A nanobody against organic hydroperoxide resistance protein

The target is organic hydroperoxide resistance protein, a bacterial enzyme that detoxifies organic peroxides, and the binder is a nanobody. All structures and effects described here come from computation, not experiment.

Target sequence: MTIDVVYTTQSTATGGGRDGHVRSDDGRIDLDTRPPKELGGSGEGTNPEQLFSAGYAGCFLSALRLVAGKAKVKLDDATDVTVQIGIGKDSSDGGFGLTATIVGYLPGLDQSVASDLVEAAHEVCPYSKATRGNIDVDVSVKV

Starting design: DVQLVESGGGLVQPGGSLRLSCAASESISSTIFLAWYRQGPGEQRELVAVIVGPKVKIYADSVKGRFTISRDNAKNMVYLLMSNLRPEDTAVYYCNRDEKEPWGQGTQVTVSS

Backbone model:
């Protein structure tokens, strides 16, 4: 399967990477990076895990609204998606890896309908496609 | 333009079963959303079932537990297996992707004793 690219963007990291700076070419991302306090840093900046979680949450919510529209299910304005990203040692190869947990909040819907929608969003979301077969992504829903 | 041709309708007794087929003129392997709709006499067309990607299936409340949507990408087919049919399931059934014009001719399902 090839991707017919319709949009390209880039970001540049400088300094130490996790203790440095990241900037997108249009300046809409322009942030210092600092390791979190849990990993011995100052915690006074962002980190790659926060950036991944934010991108994934936005992408997933967009996918959720798309699939709900196709299924003719109206989502409450309070609907949100939370993506929790963990980083840690990978026991299978000695390196580091990510974990992901996705929780959709779909108030006012029947539990089974909300669950089907979130599962459908996971099928179509580009971030979910990128992680599929590589990391375990735990997906759940609250109504 | 992808053409979708419905078939498999007919007259059945209440409680009976039918399998509807939808043949696509082009590959559906890259088509994310495929759905069945129905239109009863004097009614608006309504969603019956949608399949999202290879496995996620979402149904209208009136048919959940009785109907099953599926797809076979190798054969370019979409199916609707209908079980425990009721008179209120009588309608012309249509297959479509994303509610795009043109709609096919549909296939008539009539459930009558």
């Amino acid at each position: 399967m090839t991707i017919d690219v319709v949009y390209t963007t880039q970001s540049t990291a400088t300094g130490g990477g996790r203790d440095g700076h990241v900037r997108s070419d249009d300046g809409r991302i322009d942030l210092d990076t600092r390791p979190p306090k849990e990993l011995g840093g100052s915690g006074e900046g962002t980190n790659p895990e926060q950036l991944f979680s934010a991108g994934y949450a936005g992408c997933f919510l967009s996918a959720l609204r798309l699939v709900a529209g196709k299924a003719k299910v109206k989502l409450d304005d309070a609907t949100d998606v939370t993506v929790q990203i963990g980083i840690g040692k990978d026991s299978s190869d000695g390196g580091f890896g990510l974990t992901a947990t996705i929780v959709g909040y779909l108030p006012g819907l029947d539990q089974s309908v909300a669950s089907d929608l979130v599962e459908a969003a996971h099928e179509v979301c580009p971030y979910s496609k990128a992680t599929r077969g590589n990391i375990d992504v735990d997906v759940s829903v609250k109504v | 333009d992808v053409q979708l041709v419905e078939s498999g309708g007919g007259l059945v007794q209440p409680g009976g079963s039918l399998r509807l087929s939808c043949a696509a003129s082009e590959s559906i392997s890259s088509t994310i959303f495929l759905a069945w709709y129905r239109q009863g006499p004097g009614e608006q067309r309504e969603l019956v079932a949608v399949i999202v990607g290879p496995k996620v299936k979402i149904y209208a409340d009136s048919v959940k537990g009785r109907f099953t949507i599926s797809r076979d990408n190798a054969k370019n087919m979409v199916y609707l297996l209908m079980s425990n049919l009721r008179p209120e399931d009588t309608a012309v059934y249509y297959c479509n992707r994303d509610e795009k014009e043109p709609w096919g001719q549909g296939t008539q399902v009539t459930v009558s004793s």

Numbering runs sequentially along each chain, without an antibody scheme. The starting design sits on a largely helical surface. From CDR1, Ile32 rests on target Val124, and Phe33 on target Leu66, Val67 and Lys70. Framework Leu47 and CDR2 residues Val50, Val52, Val56 and Ile58 cover a patch around target Ala71 and Ala120. In CDR3, Asp98 and Glu99 form salt bridges with target Lys70 and Lys72, respectively, while framework Lys64 pairs with target Asp116 and hydrogen-bonds to target Ser112.

Each round mutates the reference, meaning the best design so far, initially this one.

Round 1 puts tryptophan in place of Ile32, which lies against target Val124. The mutation likely disfavors complex formation strongly. No reliable pose emerges, perhaps because the indole is too bulky for this spot.

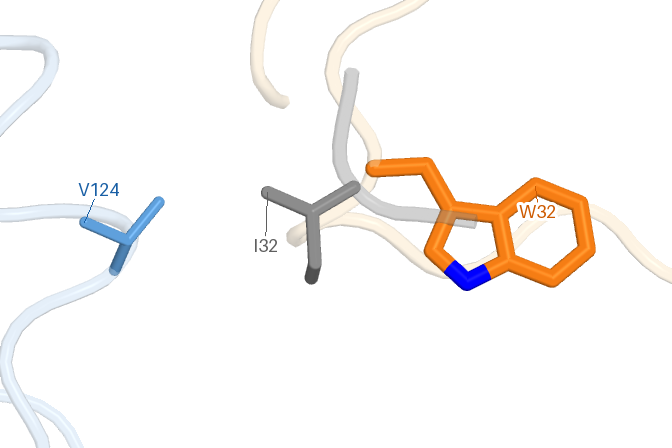
Tryptophan in place of Ile32 near target Val124, with the old side chain gray, the new one orange and target residues blue. In every panel, a dashed line is a polar contact in that particular model; the text counts only contacts that most of the models share.

Round 2 tries isoleucine in place of Val52, which touches target Ala120. Engineered into the reference, the mutation is predicted to preserve binding, and the reference stands. Ile52 keeps Ala120 and reaches target Val67, but binder Val56 loses target Glu123 and binder Lys64 loses its hydrogen bond to target Ser112. Gains and losses may cancel.

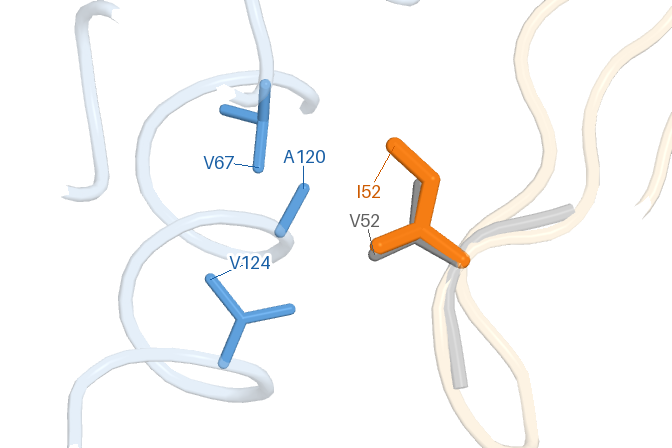
Isoleucine in place of Val52, with target Val67, Ala120 and Val124.

Round 3 combines alanine in place of Val52, the contact with target Ala120, and arginine in place of Lys57, which grazes target Asp116. The complex is likely far looser than with the reference. Its pose is uncertain. Alanine may leave a gap over Ala120, though the arginine could also be responsible.

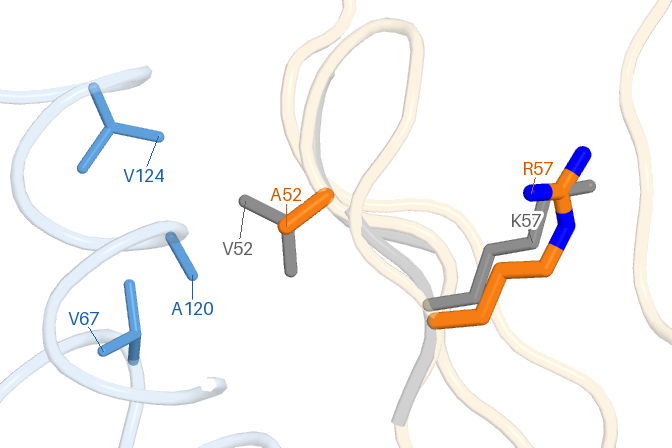
Alanine in place of Val52 and arginine in place of Lys57, with target Val67, Ala120 and Val124.

Round 4 sets leucine in place of Val52, again over target Ala120. Next to the reference, this variant is predicted to bind much worse, and it has no dependable pose. Since its isomer isoleucine is tolerated, shape seems to matter: valine and isoleucine branch at the beta carbon, whereas leucine carries its bulk farther out.

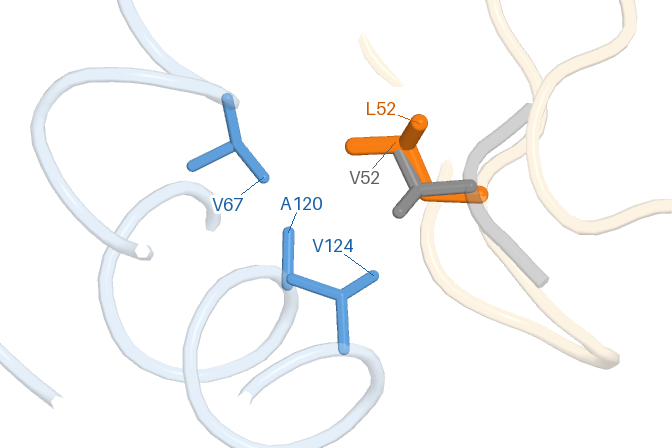
Leucine in place of Val52, with target Val67, Ala120 and Val124.

Round 5 brings valine in place of Ile32, aspartate in place of Phe33 and tryptophan in place of Val52. The old residues touch target Val124, the Leu66, Val67 and Lys70 cluster, and Ala120, respectively. Together the mutations likely disfavor complex formation heavily. The binder finds no clear position. A charge on a nonpolar patch and crowding at 52 are plausible causes that cannot be separated here.

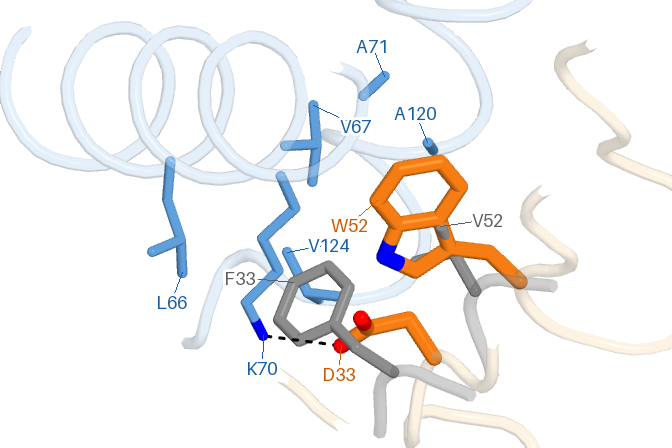
Tryptophan in place of Val52 and aspartate in place of Phe33, with target Leu66, Val67, Lys70, Ala71, Ala120 and Val124.

Round 6 uses histidine in place of Phe33, the ring on target Leu66, Val67 and Lys70, with glutamate in place of Asp98 and aspartate in place of Glu99, the partners of target Lys70 and Lys72. Built into the reference, these mutations are expected to loosen binding greatly. No trustworthy pose results. The acids keep their charge but change reach, and histidine is more polar than phenylalanine; any of these could matter.

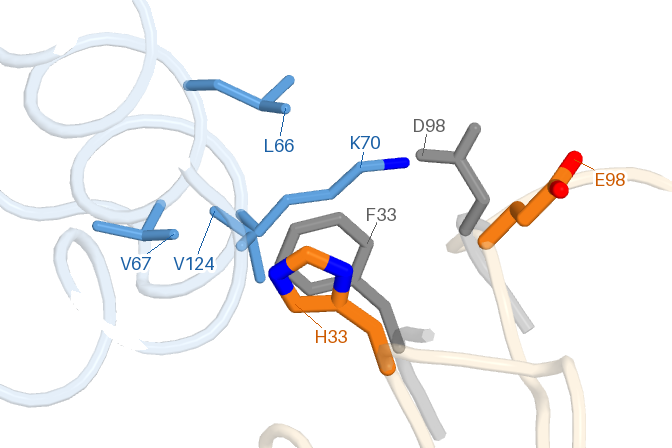
Histidine in place of Phe33 and glutamate in place of Asp98, with target Leu66, Val67, Lys70 and Val124.

Round 7 pairs tryptophan in place of Phe33, which covers target Leu66, Val67 and Lys70, with tyrosine in place of Lys55, which only brushes target Glu123. The resulting complex is likely much looser than with the reference, and its geometry is unresolved. The larger ring may not fit, or losing a positive charge near Glu123 may hurt.

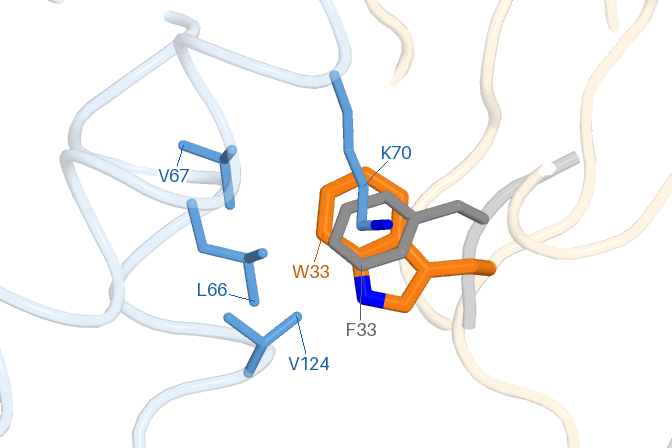
Tryptophan in place of Phe33, with target Leu66, Val67, Lys70 and Val124.

Round 8 has serine in place of Ile32, arginine in place of Lys57 and methionine in place of Ile58. Ile32 meets target Val124, Lys57 skims target Asp116, and Ile58 lies on target Ala71 and Asp116. Compared with the reference, the variant is predicted to bind far worse. It cannot be placed reliably. Serine gives up nonpolar surface, but no single mutation can be blamed.

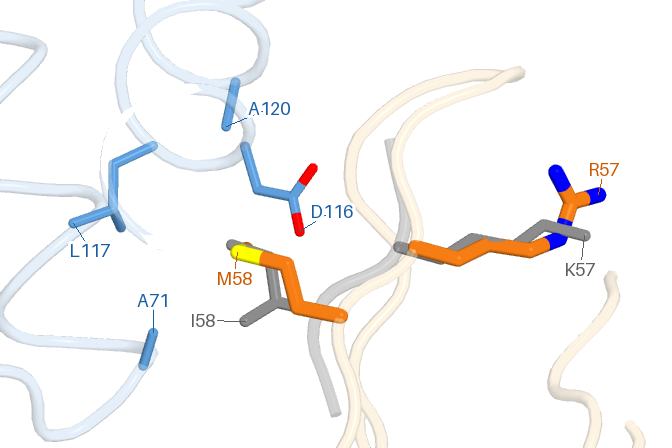
Methionine in place of Ile58 and arginine in place of Lys57, with target Ala71, Asp116, Leu117 and Ala120.

Round 9 introduces asparagine in place of Pro54, phenylalanine in place of Val56 and histidine in place of Ile58. Pro54 grazes target Glu123, Val56 contacts target Glu119, Ala120 and Glu123, and Ile58 contacts target Ala71 and Asp116. The set likely disfavors complex formation by a wide margin. No convincing pose appears. The new rings may sit poorly against the helices, and removing proline may alter the loop.

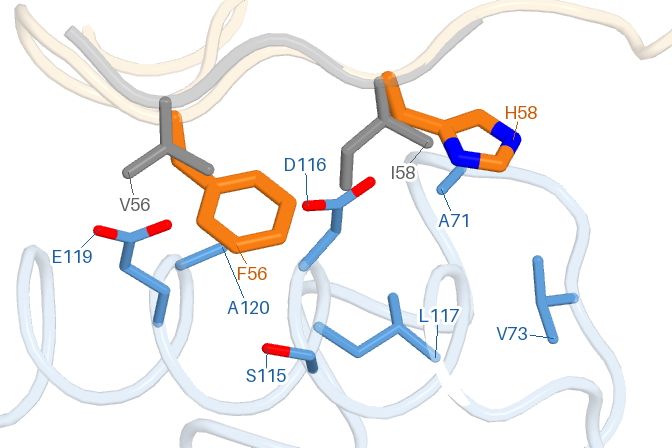
Phenylalanine in place of Val56 and histidine in place of Ile58, laid onto the reference pose near target Ala71, Asp116, Leu117, Glu119 and Ala120.

Round 10 places threonine in place of Asp98, which lies against target Lys70 and forms a salt bridge with it. Engineered into the reference, the mutation is predicted to tighten binding, and this variant becomes the reference. Thr98 stays against Lys70 and trades the salt bridge for a hydrogen bond. Threonine may suit both the lysine's hydrocarbon stem and its amino tip, at a lower cost in shed water than a carboxylate.

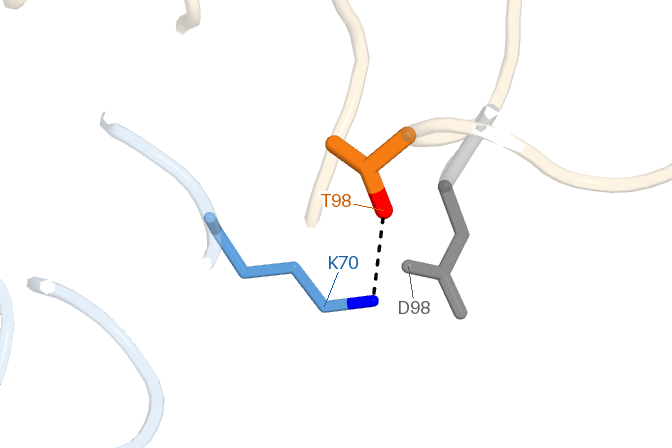
Threonine in place of Asp98, with target Lys70.

Round 11 takes isoleucine in place of Val50, lysine in place of Gly53 and methionine in place of Ile58. Val50 touches target Ala71, Gly53 has only glancing contact with target Glu123, and Ile58 touches target Ala71 and Asp116. The complex is likely about as tight as with the reference, which is retained. Ile50 adds target Lys70 and Met58 adds target Leu117, while Lys53 hardly engages Glu123 and binder Lys64 loses its bond to target Ser112. The extra packing may be offset by a cost elsewhere.

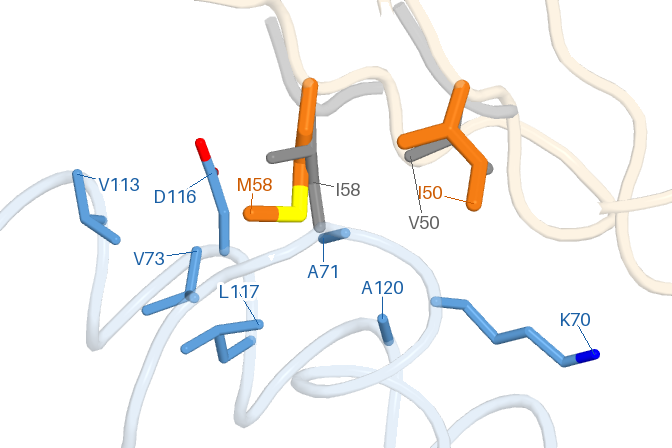
Methionine in place of Ile58 and isoleucine in place of Val50, with target residues including Lys70, Ala71, Asp116 and Leu117.

Round 12 isolates lysine in place of Gly53, at the fringe of target Glu123. Next to the reference, the variant is predicted to bind worse. Lys53 forms no salt bridge, binder Ile58 slips off target Asp116, and the bond from binder Lys64 to target Ser112 disappears. This suggests that the other mutations in round 11 compensate for the lysine.

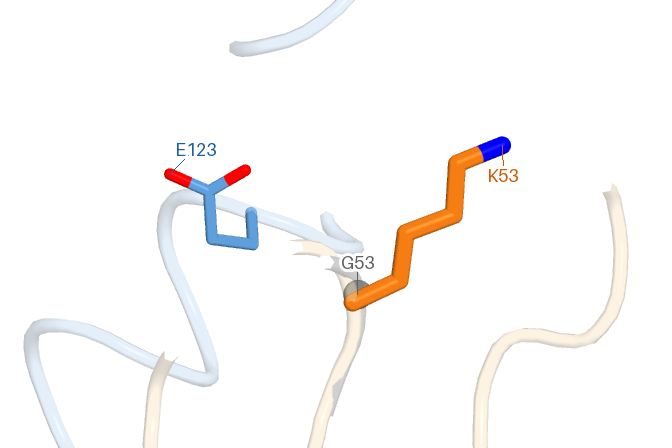
Lysine in place of Gly53, with target Glu123.

Round 13 tests tyrosine in place of Phe33, which sits on target Leu66, Val67 and Lys70. The mutation likely disfavors complex formation. Tyr33 touches the same residues, so the contacts do not explain the drop. Its hydroxyl may be unwelcome on a mostly nonpolar surface.

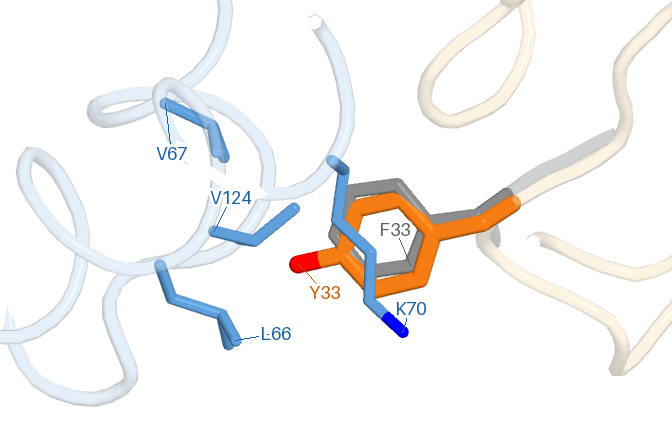
Tyrosine in place of Phe33, with target Leu66, Val67, Lys70 and Val124.

Round 14 joins glutamine in place of Phe33, glycine in place of Val56 and serine in place of Thr98. In the reference, Phe33 covers target Leu66, Val67 and Lys70, Val56 covers target Glu119 and Ala120, and Thr98 hydrogen-bonds to Lys70. These mutations are expected to loosen binding sharply, leaving no credible pose. Each removes nonpolar surface, a likely shared cause.

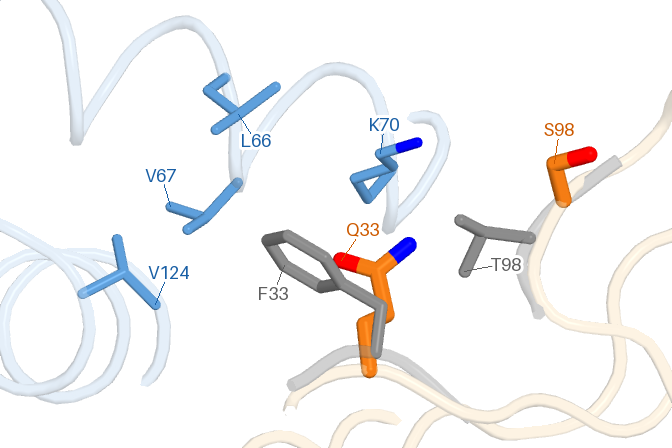
Glutamine in place of Phe33 and serine in place of Thr98, laid onto the reference pose near target Leu66, Val67, Lys70 and Val124.

Round 15 examines serine in place of Gly53, which scarcely meets target Glu123. The complex is likely far looser than with the reference. The pose is indeterminate, and so marginal a contact does not explain why. The loop's shape may be sensitive to this position.

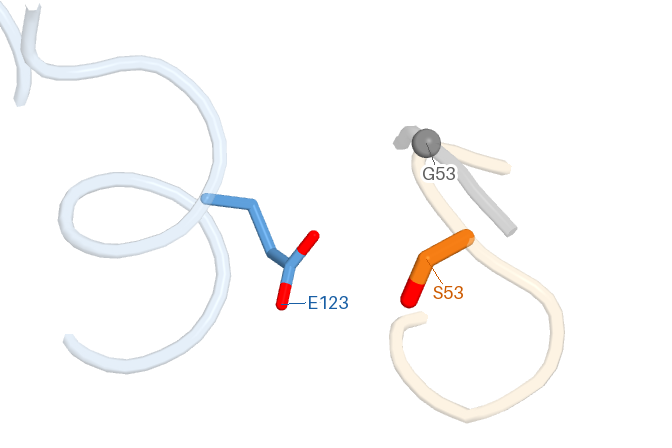
Serine in place of Gly53, with target Glu123.

Round 16 combines isoleucine in place of Thr31, isoleucine in place of Val50 and methionine in place of Ile58. Thr31 has no lasting target contact, Val50 touches target Ala71, and Ile58 touches target Ala71 and Asp116. Next to the reference, the variant is predicted to bind better, and all three mutations carry forward. Ile50 and Met58 keep the old contacts and extend to target Lys70 and Leu117, respectively, although binder Lys64 again loses target Ser112. Fuller packing around Ala71 is the probable benefit, consistent with rounds 11 and 12. Ile31 makes no stable contact, but an indirect contribution remains possible.

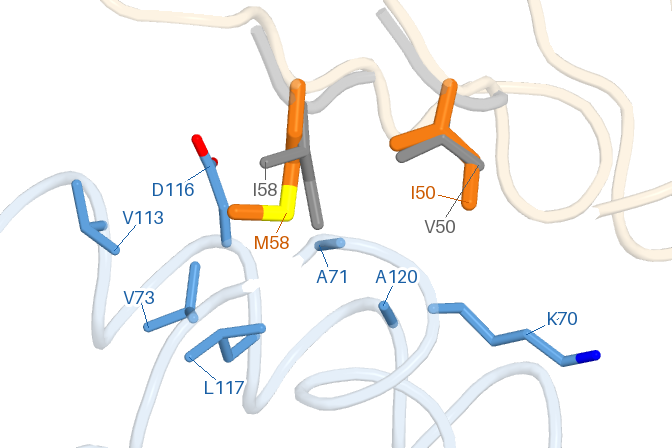
Methionine in place of Ile58 and isoleucine in place of Val50, with target Lys70, Ala71, Val73, Val113, Asp116, Leu117 and Ala120.

Round 17 puts lysine in place of Gly53 and glutamate in place of Pro54, both of which only skim target Glu123. The pair likely favors complex formation, and the variant becomes the reference. Lys53 now lies along Glu123, forms a salt bridge with it and hydrogen-bonds to its backbone, despite the like charge of target Arg132 nearby. Binder Lys55 also settles against Glu123, while Glu54 has no persistent contact. Removing proline may let the loop present the lysine, though the round 16 mutations also distinguish this setting from round 12.

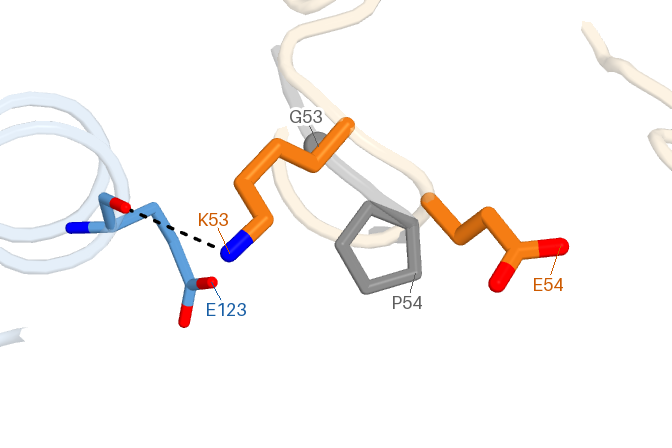
Lysine in place of Gly53 and glutamate in place of Pro54, with target Glu123.

This variant is the best overall, carrying Ile31, Ile50, Lys53, Glu54, Met58 and Thr98. It is predicted to bind far better than the starting design, with a confidently modelled interface.

Final design: DVQLVESGGGLVQPGGSLRLSCAASESISSIIFLAWYRQGPGEQRELVAIIVKEKVKMYADSVKGRFTISRDNAKNMVYLLMSNLRPEDTAVYYCNRTEKEPWGQGTQVTVSS

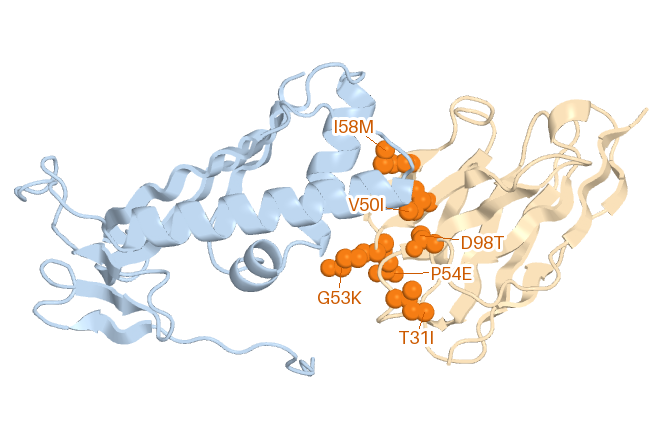
The final complex, with the target pale blue, the binder pale orange and side chains that differ from the start as orange spheres.

For this target, the predictions favor a closely fitted nonpolar center. Binder position 33 prefers phenylalanine on target Leu66, Val67 and Lys70, and position 52 takes valine or isoleucine over target Ala120. Leu47, Ile50 and Met58 surround target Ala71, with the methionine reaching target Leu117, while Val56 covers target Asp116, Glu119 and Ala120.

Around that center, they favor threonine at binder position 98 against target Lys70, and the best design keeps Glu99 paired with target Lys72. Lysine at 53 engages target Glu123, but does so only in the design that also has Glu54 and the round 16 mutations. The hydrogen bond to target Ser112 appears dispensable.

The clearest things to avoid in the binder are tryptophan at 32, tyrosine at 33, leucine at 52, and serine or a lone lysine mutation at 53. Other replacements at 33 and 56 fare poorly in combinations, so the case against them is less direct.